# Notebook: a helical minibinder against Burkholderia BepA

Tyr116 stands on a loop of the target, a broad aromatic ring with a polar hydroxyl at its edge. Around it lie a helical surface rich in leucine and a second loop carrying Tyr10 and Trp12. The target is the beta-barrel assembly-enhancing protease of Burkholderia cepacia, possibly one domain of it. Proteins of this family help maintain the bacterial outer membrane.

Target sequence: MLQEALREQYSWVNTPAARFPETDFVCHPLDLPPPSAEAAEWFDLALSKSRGQEQEMAYVEAATRGHWRAAARLASAALDDEDWEAAQPVIAWLLKHQIPSGYAKLAELLAATSAYDGAPVAESTQSMVTSLRWRAAQLGDPVALAEMSRHFARQGRTELAADLLACAQRQNPDIR

The binder was a 64-residue minibinder of three helices, with a loop ahead of the first.

Starting binder sequence: SRREDENSPEALAALTQFFILLKKGGAENIDAAIALARETIRRYPDSPQAQEIARVLPRVLAKR

Computed backbone of the complex, before any changes:
Amino acid sequence: MLQEALREQYSWVNTPAARFPETDFVCHPLDLPPPSAEAAEWFDLALSKSRGQEQEMAYVEAATRGHWRAAARLASAALDDEDWEAAQPVIAWLLKHQIPSGYAKLAELLAATSAYDGAPVAESTQSMVTSLRWRAAQLGDPVALAEMSRHFARQGRTELAADLLACAQRQNPDIR
Amino acid sequence: SRREDENSPEALAALTQFFILLKKGGAENIDAAIALARETIRRYPDSPQAQEIARVLPRVLAKR
Repeated sequence: MLQEALREQYSWVNTPAARFPETDFVCHPLDLPPPSAEAAEWFDLALSKSRGQEQEMAYVEAATRGHWRAAARLASAALDDEDWEAAQPVIAWLLKHQIPSGYAKLAELLAATSAYDGAPVAESTQSMVTSLRWRAAQLGDPVALAEMSRHFARQGRTELAADLLACAQRQNPDIR
Repeated sequence: SRREDENSPEALAALTQFFILLKKGGAENIDAAIALARETIRRYPDSPQAQEIARVLPRVLAKR
């Protein structure tokens, strides 16, 4: 499942770790087809519900109709609940359909699972997590863009951080 | 990839699955994690992912 999805995306996953940015950043906002009207109605229904089974079922109805934002929210909910079995197939679906947020959710999954038995997360694993987030940002994922903006701001790279945040905010003005 | 500083898609997938199996726990999942770990180390010994698995594996074996 996840192995198969990653194998199909070999050229993307094989980005050298810890090398970024290698060129000037160019904002490539997401250019994905809009959801069908039916999928959007299910997504709007989910947004109207508080967190729970009704909201989850509405996100599932949207996602099965191709609504990638619904799928991303299902992955996030599963990760928040530490339900790795539920998260994995949704992340695999995102990656298989070349949805940039799939890389960001894989980064979250790896980060959440890699601190085994109280041991510190290895620097190499932290670098892999950052590279996955950067890949999602390069492909236009607005949450990943905001996360990478904060990452580069901490390094003193304020112009790059501002460009990344602006790219995220073009897509979702509420992102900070 | 065969370059030292590049991620292998197979090794990255194996690392992720290894951690998922460890988090699930139970004798069957732990045995599967150990088997996956040994195969990954054998096939991709220079990958950062296999090196991370090799770092963790002794702790898993000690708790089995």

In the starting model, binder residues Leu22, Val56 and Val60 leaned on target Tyr116. Binder Leu15 and Phe19 met target Leu110, and Ile20 reached target Trp84. Charge pairs formed at the rim: binder Glu10 with target Arg7, Lys24 with Glu85, and Lys63 with Asp117. Every structure and every ranking here was computed; no affinity was measured. Each round tested changes on the best design so far, called the incumbent.

## Round 1: Leu22→Glu

Leu22, on the binder's first helix, packed against target Tyr116. The change put a negatively charged side chain there. The Leu22→Glu variant was predicted to bind about as tightly as the incumbent, which stayed in place. In the shifted pose, Glu22 hydrogen-bonded to Tyr116, while binder Val60 lost its packing on that ring and Lys63 its salt bridge to Asp117. The new polar contact probably offset the lost greasy one.

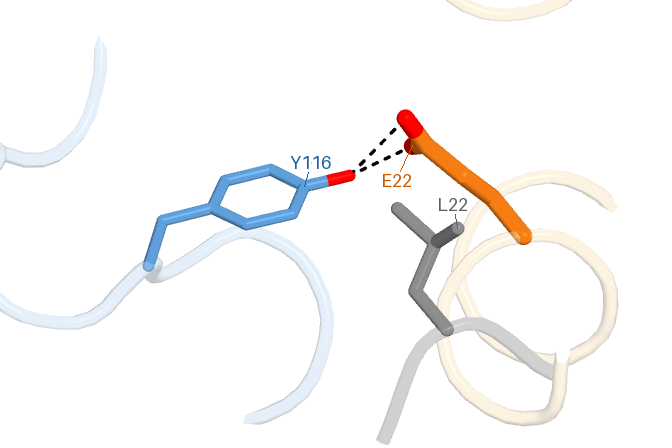
Close-up of Leu22→Glu, with the old side chain in gray, the new one in orange and target Tyr116 in blue. In every panel, a dashed line is a polar contact in that particular model; some don't hold up in repeat predictions, and the text doesn't count them.

## Round 2: Arg55→Glu

Arg55, on the third helix, used its side chain to hydrogen-bond to the backbone of target Pro120. The change reversed its charge. With Glu55 in place, the target was predicted to be engaged as well as by the incumbent, which was kept. Glu55 found no steady partner, and the pose moved. Elsewhere, binder Glu52 gained a hydrogen bond to target Ser124, while Pro9 and Lys24 lost packing on Tyr10 and Glu85. The single bond from Arg55 was probably worth little.

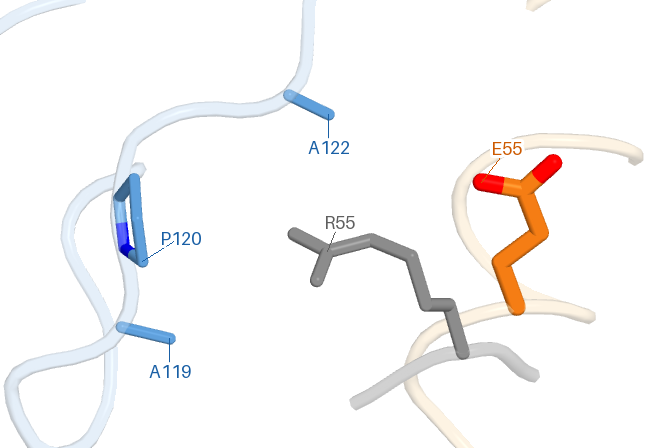
Close-up of Arg55→Glu, with target Ala119, Pro120 and Ala122.

## Round 3: Val56→Met

Val56, also on the third helix, packed on target Tyr116. Methionine is longer and more flexible but still nonpolar. The variant's affinity was estimated to be close to that of the incumbent, which remained. Met56 kept the contact with Tyr116. Binder Asn7 and Leu12 gained packing on Tyr10, and Leu15 lost Leu110. One nonpolar side chain seems to have replaced another here without much consequence.

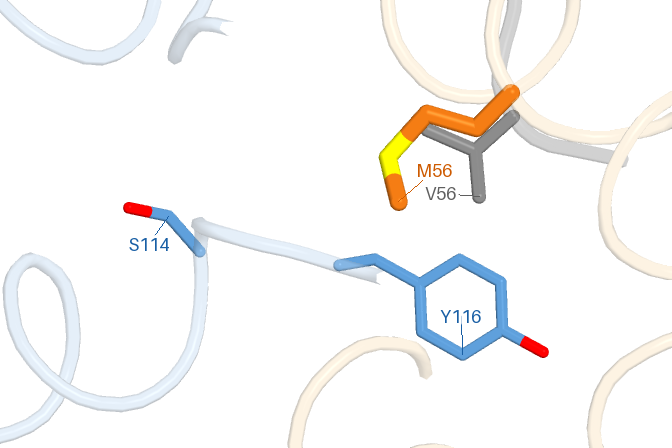
Close-up of Val56→Met, with target Ser114 and Tyr116.

## Round 4: Ala14→Glu and Leu22→Tyr

Both positions lie on the first helix. Ala14 had no steady target contact; Leu22 packed on target Tyr116. The changes brought in a charge at one and an aromatic ring at the other. The double variant was predicted to bind about as tightly as the incumbent, which held. The model could not place either new side chain reliably, so the contacts offer no explanation.

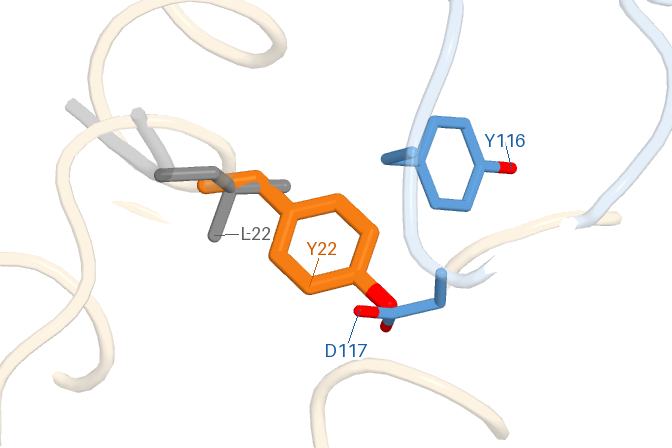
Close-up of Leu22→Tyr, with target Tyr116 and Asp117.

## Round 5: Ala13→Ile, Val56→Ile and Lys63→Arg

Ala13, on the first helix, packed on target Gln3. On the third helix, Val56 packed on Tyr116 and Lys63 formed a salt bridge with Asp117. The changes enlarged two nonpolar side chains and swapped one positive charge for another. With all three in place, the target was predicted to be engaged as well as by the incumbent, which stayed. The pose shifted: Ile13 packed on Trp12, Ile56 lost its steady contact, and Arg63 only grazed Tyr116. The gain at Trp12 may have balanced the losses, though the changes were not separated.

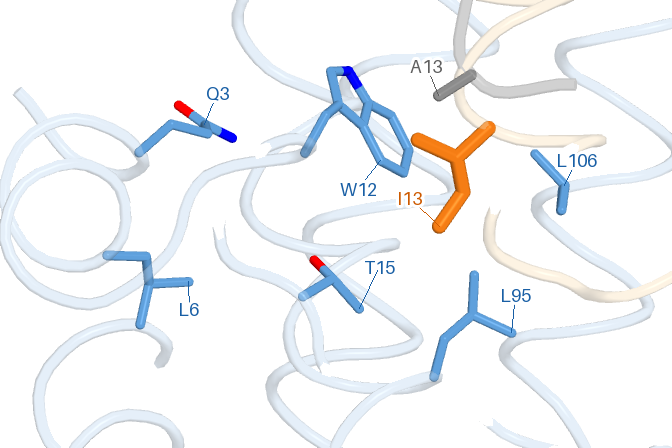
Close-up of Ala13→Ile, with target Gln3, Leu6, Trp12, Thr15, Leu95 and Leu106.

## Round 6: Ser1→Met and Pro9→Tyr

Both residues sit in the binder's leading loop. Ser1 touched nothing steadily; Pro9 packed on target Tyr10. The changes made both side chains larger. The variant's affinity was estimated to be close to that of the incumbent, which was retained. The pose moved, and neither Met1 nor Tyr9 held a steady contact. Added size without a settled partner would be expected to bring little.

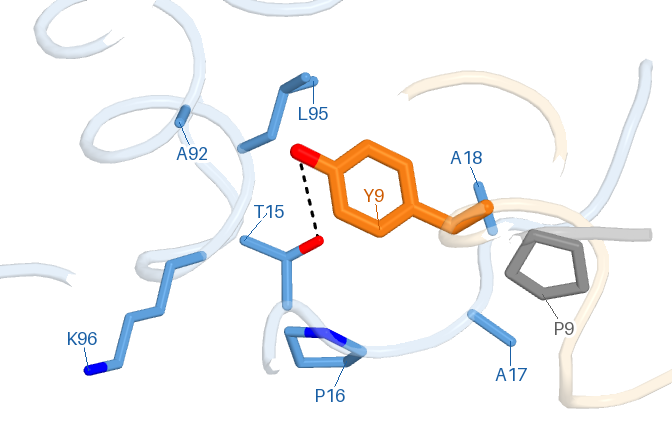
Close-up of Pro9→Tyr, with target Thr15, Pro16, Ala17, Ala18, Ala92, Leu95 and Lys96.

## Round 7: Ala13→His and Glu52→Lys

Ala13 packed on target Gln3 from the first helix. Glu52, on the third, lay at the margin of Ala122, Ser124 and Thr125. One change added a polar ring; the other reversed a charge. This double variant was predicted to bind less tightly than the incumbent, which stayed. Neither new side chain had a dependable placement, so the drop can be neither explained by contacts nor assigned to one change.

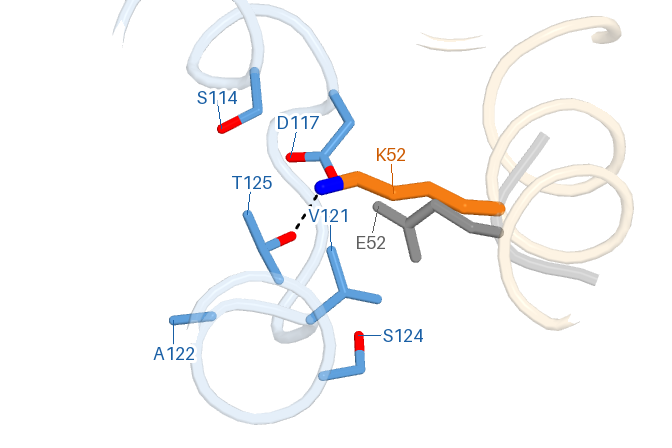
Close-up of Glu52→Lys, with target Ser114, Asp117, Val121, Ala122, Ser124 and Thr125.

## Round 8: Ala13→Thr

Ala13 was changed alone this time, again from its contact with target Gln3. Threonine is slightly larger and carries a hydroxyl. With Thr13 in place, the target was predicted to be engaged as well as by the incumbent, which was kept. Thr13 still packed on Gln3. So modest a change in size and polarity apparently left the contact much as it was.

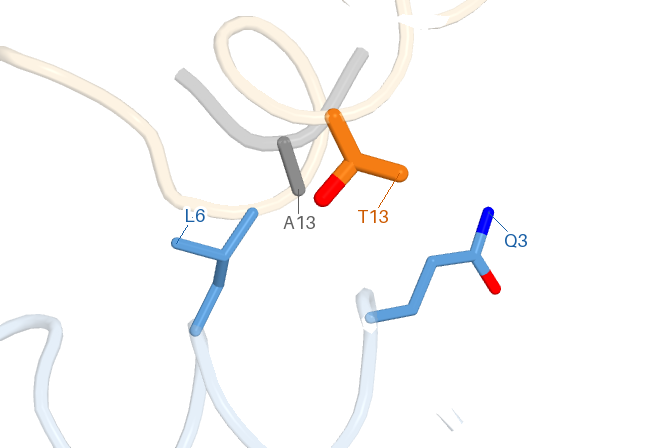
Close-up of Ala13→Thr, with target Gln3 and Leu6.

## Round 9: Thr16→Ile

Thr16, midway along the first helix, packed on target Leu2 and Leu109. Isoleucine exchanged its hydroxyl for more nonpolar surface. The variant's affinity was estimated to be higher than that of the incumbent, and it became the new incumbent. After a shift in pose, Ile16 packed on Leu106, Leu109 and Leu110. Binder Leu12 gained Leu132 and Ile20 gained Thr113, while Lys24 lost Glu85. Since this was the only change, the predicted gain belongs to it, probably because a greasy side chain suits a cluster of leucines.

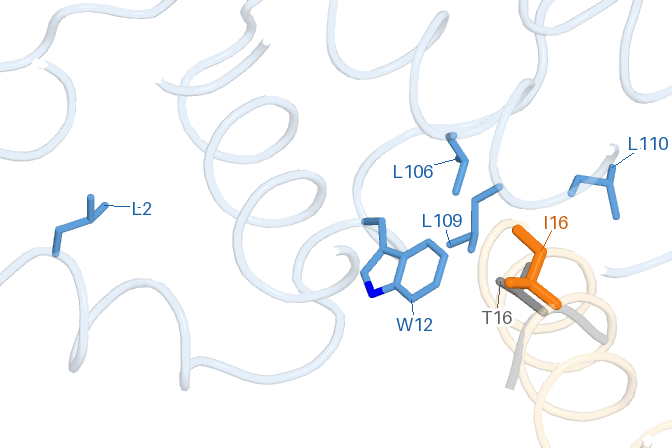
Close-up of Thr16→Ile, with target Leu2, Trp12, Leu106, Leu109 and Leu110.

## Round 10: Glu6→Asp

Glu6, in the leading loop, made only slight contact with target Arg19. Aspartate kept the charge on a shorter side chain. The variant was predicted to bind about as tightly as the incumbent, which stayed. Asp6 had no steady contact. Elsewhere, the side chain of binder Asn7 hydrogen-bonded to the backbone of Thr15, Glu10 formed a salt bridge with Arg7, and Leu12 lost Leu132. Shortening a side chain that was hardly engaged probably cost little.

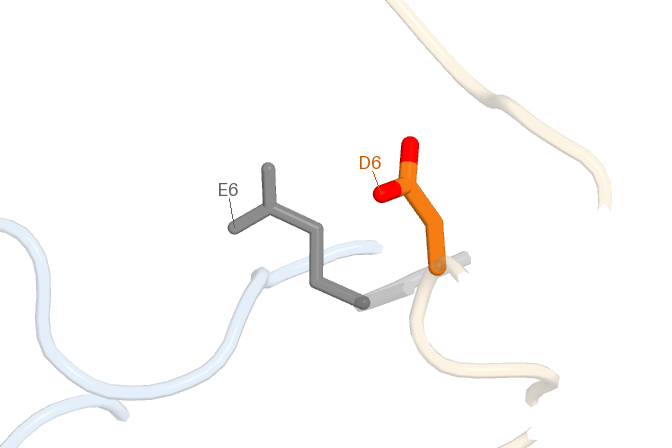
Close-up of Glu6→Asp, the old binder laid onto the new pose, with no target residue close enough to be drawn.

## Round 11: Glu4→Ser, Pro9→Lys and Arg55→Leu

In the incumbent, loop residue Pro9 packed on target Thr15, while Glu4 in the same loop and Arg55 on the third helix had no steady contacts. The changes removed one charge from the loop, added an opposite one, and made position 55 nonpolar. With all three in place, the target was predicted to be engaged worse than by the incumbent, which remained. None of the new side chains was placed with confidence. The contacts leave the cause open.

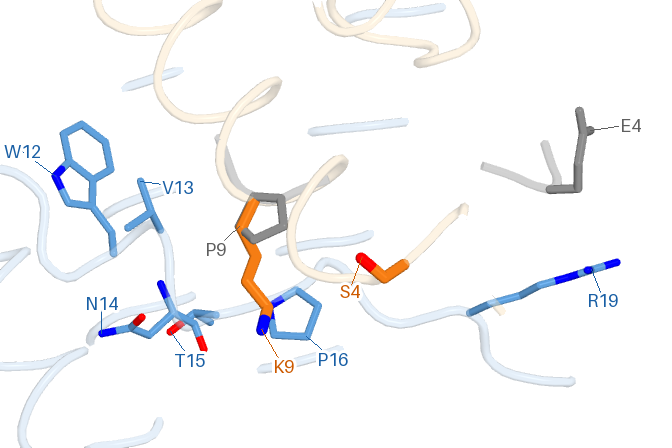
Close-up of Pro9→Lys and Glu4→Ser, the variant laid onto the earlier design's pose, with target Trp12, Val13, Asn14, Thr15, Pro16 and Arg19.

## Round 12: Glu52→Arg and Val60→Tyr

Both residues lie on the third helix. Glu52 hydrogen-bonded to target Ser124 and Thr125, and Val60 packed on Tyr116. The changes reversed a charge and introduced a bulky ring. The variant's affinity was estimated to be far lower than that of the incumbent, which was kept. The new side chains could not be positioned reliably. Loss of the Glu52 hydrogen bonds or crowding by Tyr60 could each have contributed, but the pair was never split.

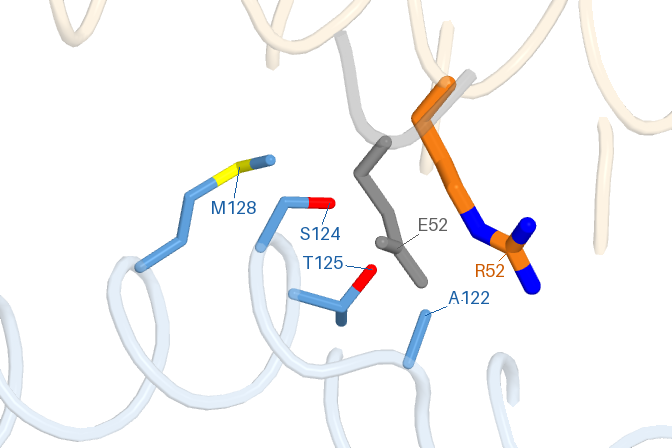
Close-up of Glu52→Arg, with target Ala122, Ser124, Thr125 and Met128.

## Round 13: Arg2→Asp, Ser8→Leu and Glu10→Ile

Arg2 and Ser8 belong to the leading loop; Glu10 opens the first helix. None had a steady target contact in the incumbent. The changes reversed one charge and created two nonpolar side chains. The triple variant was predicted to bind more tightly than the incumbent and replaced it. The pose shifted. Leu8 packed on Trp12, Ala17, Leu95, Tyr103 and Leu106, and its backbone paired with the backbones of Asn14 and Thr15. Ile10 packed on Gln3, Leu6, Arg7 and Val13, while Asp2 stayed free. The added greasy contacts probably helped, though the credit cannot be divided here.

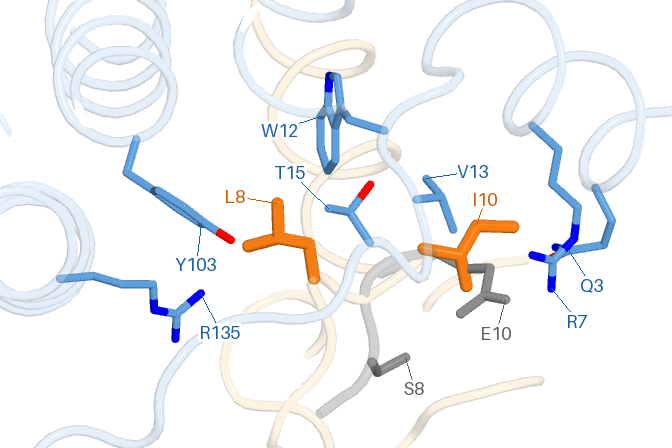
Close-up of Ser8→Leu and Glu10→Ile, the old binder laid onto the new pose, with target Gln3, Arg7, Trp12, Val13, Thr15, Tyr103 and Arg135.

## Round 14: Leu15→Met, Lys23→Ile and Glu52→Ser

On the first helix, Leu15 packed on target Leu110. Lys23 packed on Trp84 and Thr113, and its side chain hydrogen-bonded to the backbone of Ala115. Glu52, on the third helix, was only loosely near Ala122 and Thr125. With the three changes in place, the target was predicted to be engaged far worse than by the incumbent, which stayed. Met15 reached Leu110, Thr125 and Met128, and Ser52 hydrogen-bonded to Ser124, but Ile23 kept only Thr113. Binder Glu6, Asn7 and Leu8 also lost contacts. An isoleucine cannot replace the lysine's hydrogen bond, which may be part of the reason.

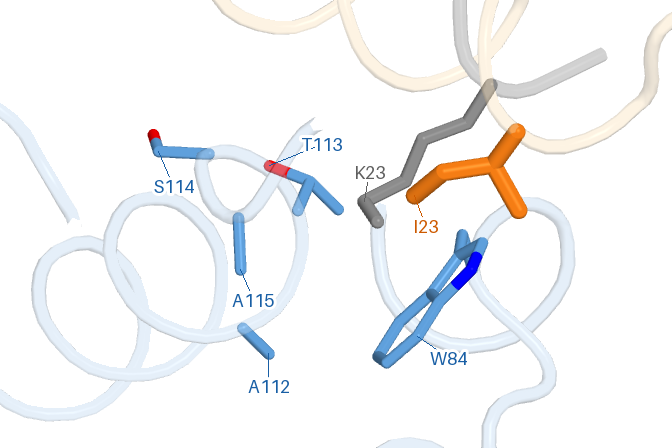
Close-up of Lys23→Ile, with target Trp84, Ala112, Thr113, Ser114 and Ala115.

## Round 15: Phe19→Ala and Glu39→Arg

Phe19, on the first helix, packed on target Thr113, Ser114 and Tyr116. Glu39, on the second, packed on Leu2. The changes cut away a large ring and reversed a charge. The variant's affinity was estimated to be far lower than that of the incumbent, which held. Ala19 kept only Thr113, Arg39 had no steady contact, and the pose shifted, with Leu8 and Ile10 losing contacts too. The small alanine probably left the surface poorly covered, but the share due to Arg39 is unknown.

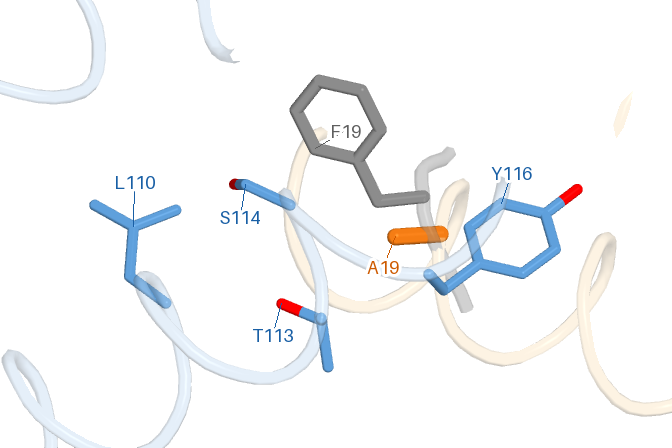
Close-up of Phe19→Ala, with target Leu110, Thr113, Ser114 and Tyr116.

## Round 16: Glu6→Arg and Leu8→Ser

In the leading loop, Glu6 packed on target Arg19, and its backbone paired with that of Ala17. Leu8 packed on Trp12, Ala17, Leu95, Tyr103 and Leu106, with its backbone bonded to those of Asn14 and Thr15. The changes reversed a charge and restored the small polar serine. This variant was predicted to bind about as tightly as the incumbent, which remained. Neither new residue had a steady contact. Binder Pro9, Leu12 and Leu15 picked up Val13, Leu106 and Met128, which may have compensated.

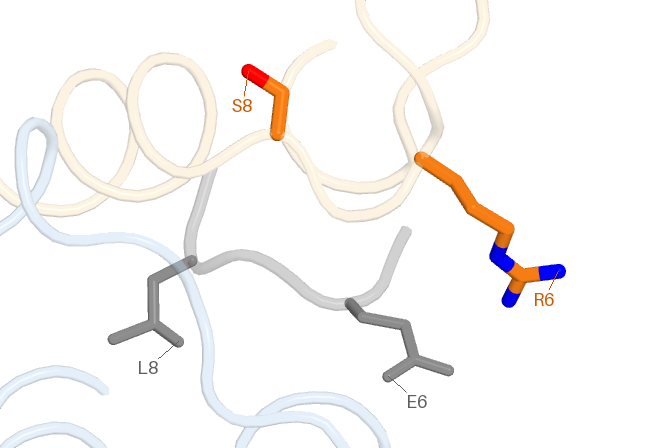
Close-up of Leu8→Ser and Glu6→Arg, the old binder laid onto the new pose, with no target residue close enough to be drawn.

## Round 17: Asp5→Ser and Phe19→Met

Asp5, in the leading loop, had no steady target contact. Phe19 packed on target Thr113, Ser114 and Tyr116. The changes removed a charge and replaced a rigid ring with a flexible nonpolar chain. With both in place, the target was predicted to be engaged better than by the incumbent, and the variant took over. Ser5 packed on Arg19, and binder Ala13 gained Leu6. Yet Met19 kept only Thr113, and Lys23 lost Trp84. This tally does not clearly account for the gain, and the two changes were not tested apart.

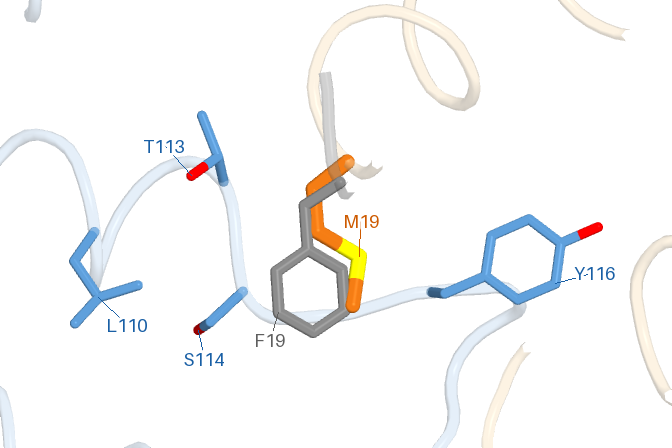
Close-up of Phe19→Met, with target Leu110, Thr113, Ser114 and Tyr116.

## Round 18: Leu8→Trp, Ala13→Arg and Glu39→His

Leu8 packed on target Trp12, Leu95, Tyr103 and Leu106, and its backbone bonded to that of Asn14. Ala13, on the first helix, packed on Leu6, Tyr10 and Trp12; Glu39, on the second, packed on Leu2. The changes brought in a large ring, a long charged chain and a smaller polar ring. The variant's affinity was estimated to be far lower than that of the incumbent, which stayed. The pose shifted: Trp8 packed only on Tyr10, and Arg13 and His39 had no steady contacts. Bulk at position 8 and charge at 13 probably suited these nonpolar surroundings poorly, but no single change can be blamed.

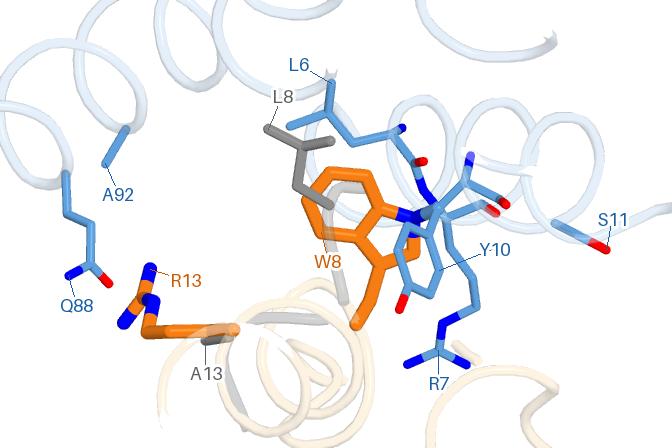
Close-up of Leu8→Trp and Ala13→Arg, the old binder laid onto the new pose, with target Leu6, Arg7, Tyr10, Ser11, Gln88 and Ala92.

## Round 19: Asp2→Leu and Ala35→Pro

Asp2, in the leading loop, had no steady target contact. Ala35, on the second helix, was at the fringe of target Leu2. The changes put a nonpolar side chain in the loop and a proline in the helix. The double variant was predicted to bind about as tightly as the incumbent, which was kept. Leu2 of the binder only skimmed Ser131, and Pro35 remained at the fringe of the target's own Leu2. Neither position was much engaged before or after, which fits the small effect.

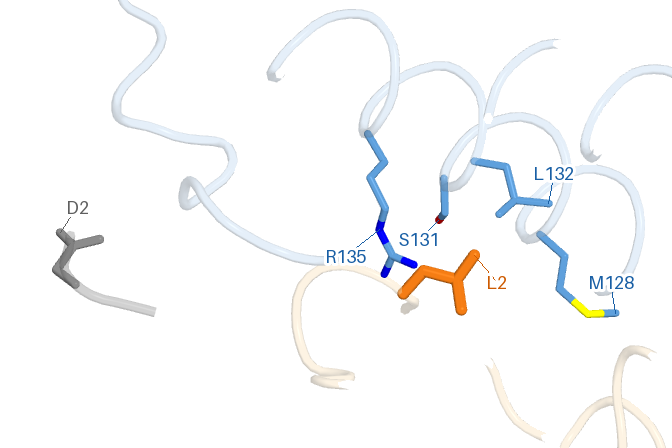
Close-up of Asp2→Leu, the old binder laid onto the new pose, with target Met128, Ser131, Leu132 and Arg135.

## The final design

The best design overall was the incumbent from Round 17. It carried Arg2→Asp, Asp5→Ser, Ser8→Leu, Glu10→Ile, Thr16→Ile and Phe19→Met, and was predicted to bind far more tightly than the starting binder.

Final binder sequence: SDRESENLPIALAALIQFMILLKKGGAENIDAAIALARETIRRYPDSPQAQEIARVLPRVLAKR

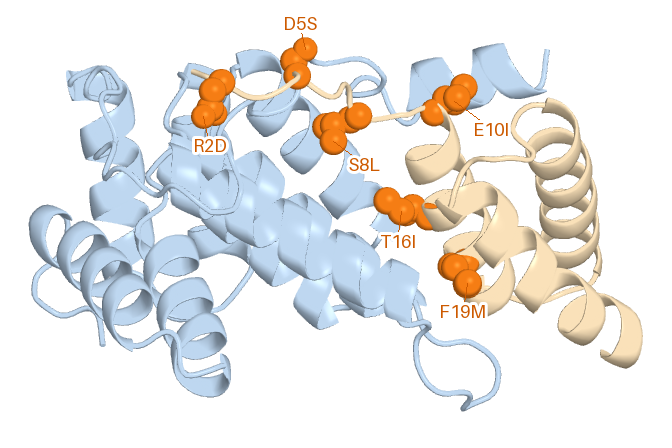
The whole final complex, target in pale blue and binder in pale orange, with the side chains that differ from the start as orange spheres.

## What this target wants from a binder

The predictions favor a nonpolar first helix. Position 16 gives the clearest lesson: isoleucine alone improved on threonine, and in the final model it meets target Tyr10, Trp12 and Leu109. Isoleucine at position 10, beside Gln3, Leu6, Arg7 and Val13, arrived in a winning set, so its own share is unproven. Leucine at 8 fills a greasy pocket in the model, yet serine there, tested with another change, ranked about even. Position 13 tolerated threonine alone; histidine and arginine appeared only in losing combinations.

At position 19, methionine came with a gain and alanine with a large loss, each alongside another change, so a sizeable nonpolar side chain is the cautious choice. Around target Tyr116, positions 22 and 56 accepted several replacements, whereas tyrosine at 60 appeared in a pair that fell far behind.

At the rim, it seems prudent to keep Lys23, which bonds to the backbone of target Ala115, and Glu39, which packs on Leu2. Glu52 also merits caution, since all three of its replacements sat in losing sets. What the predictions advise against is trimming the nonpolar face of the first helix or placing charge within it, though Glu22 shows that a charge at its edge can be tolerated.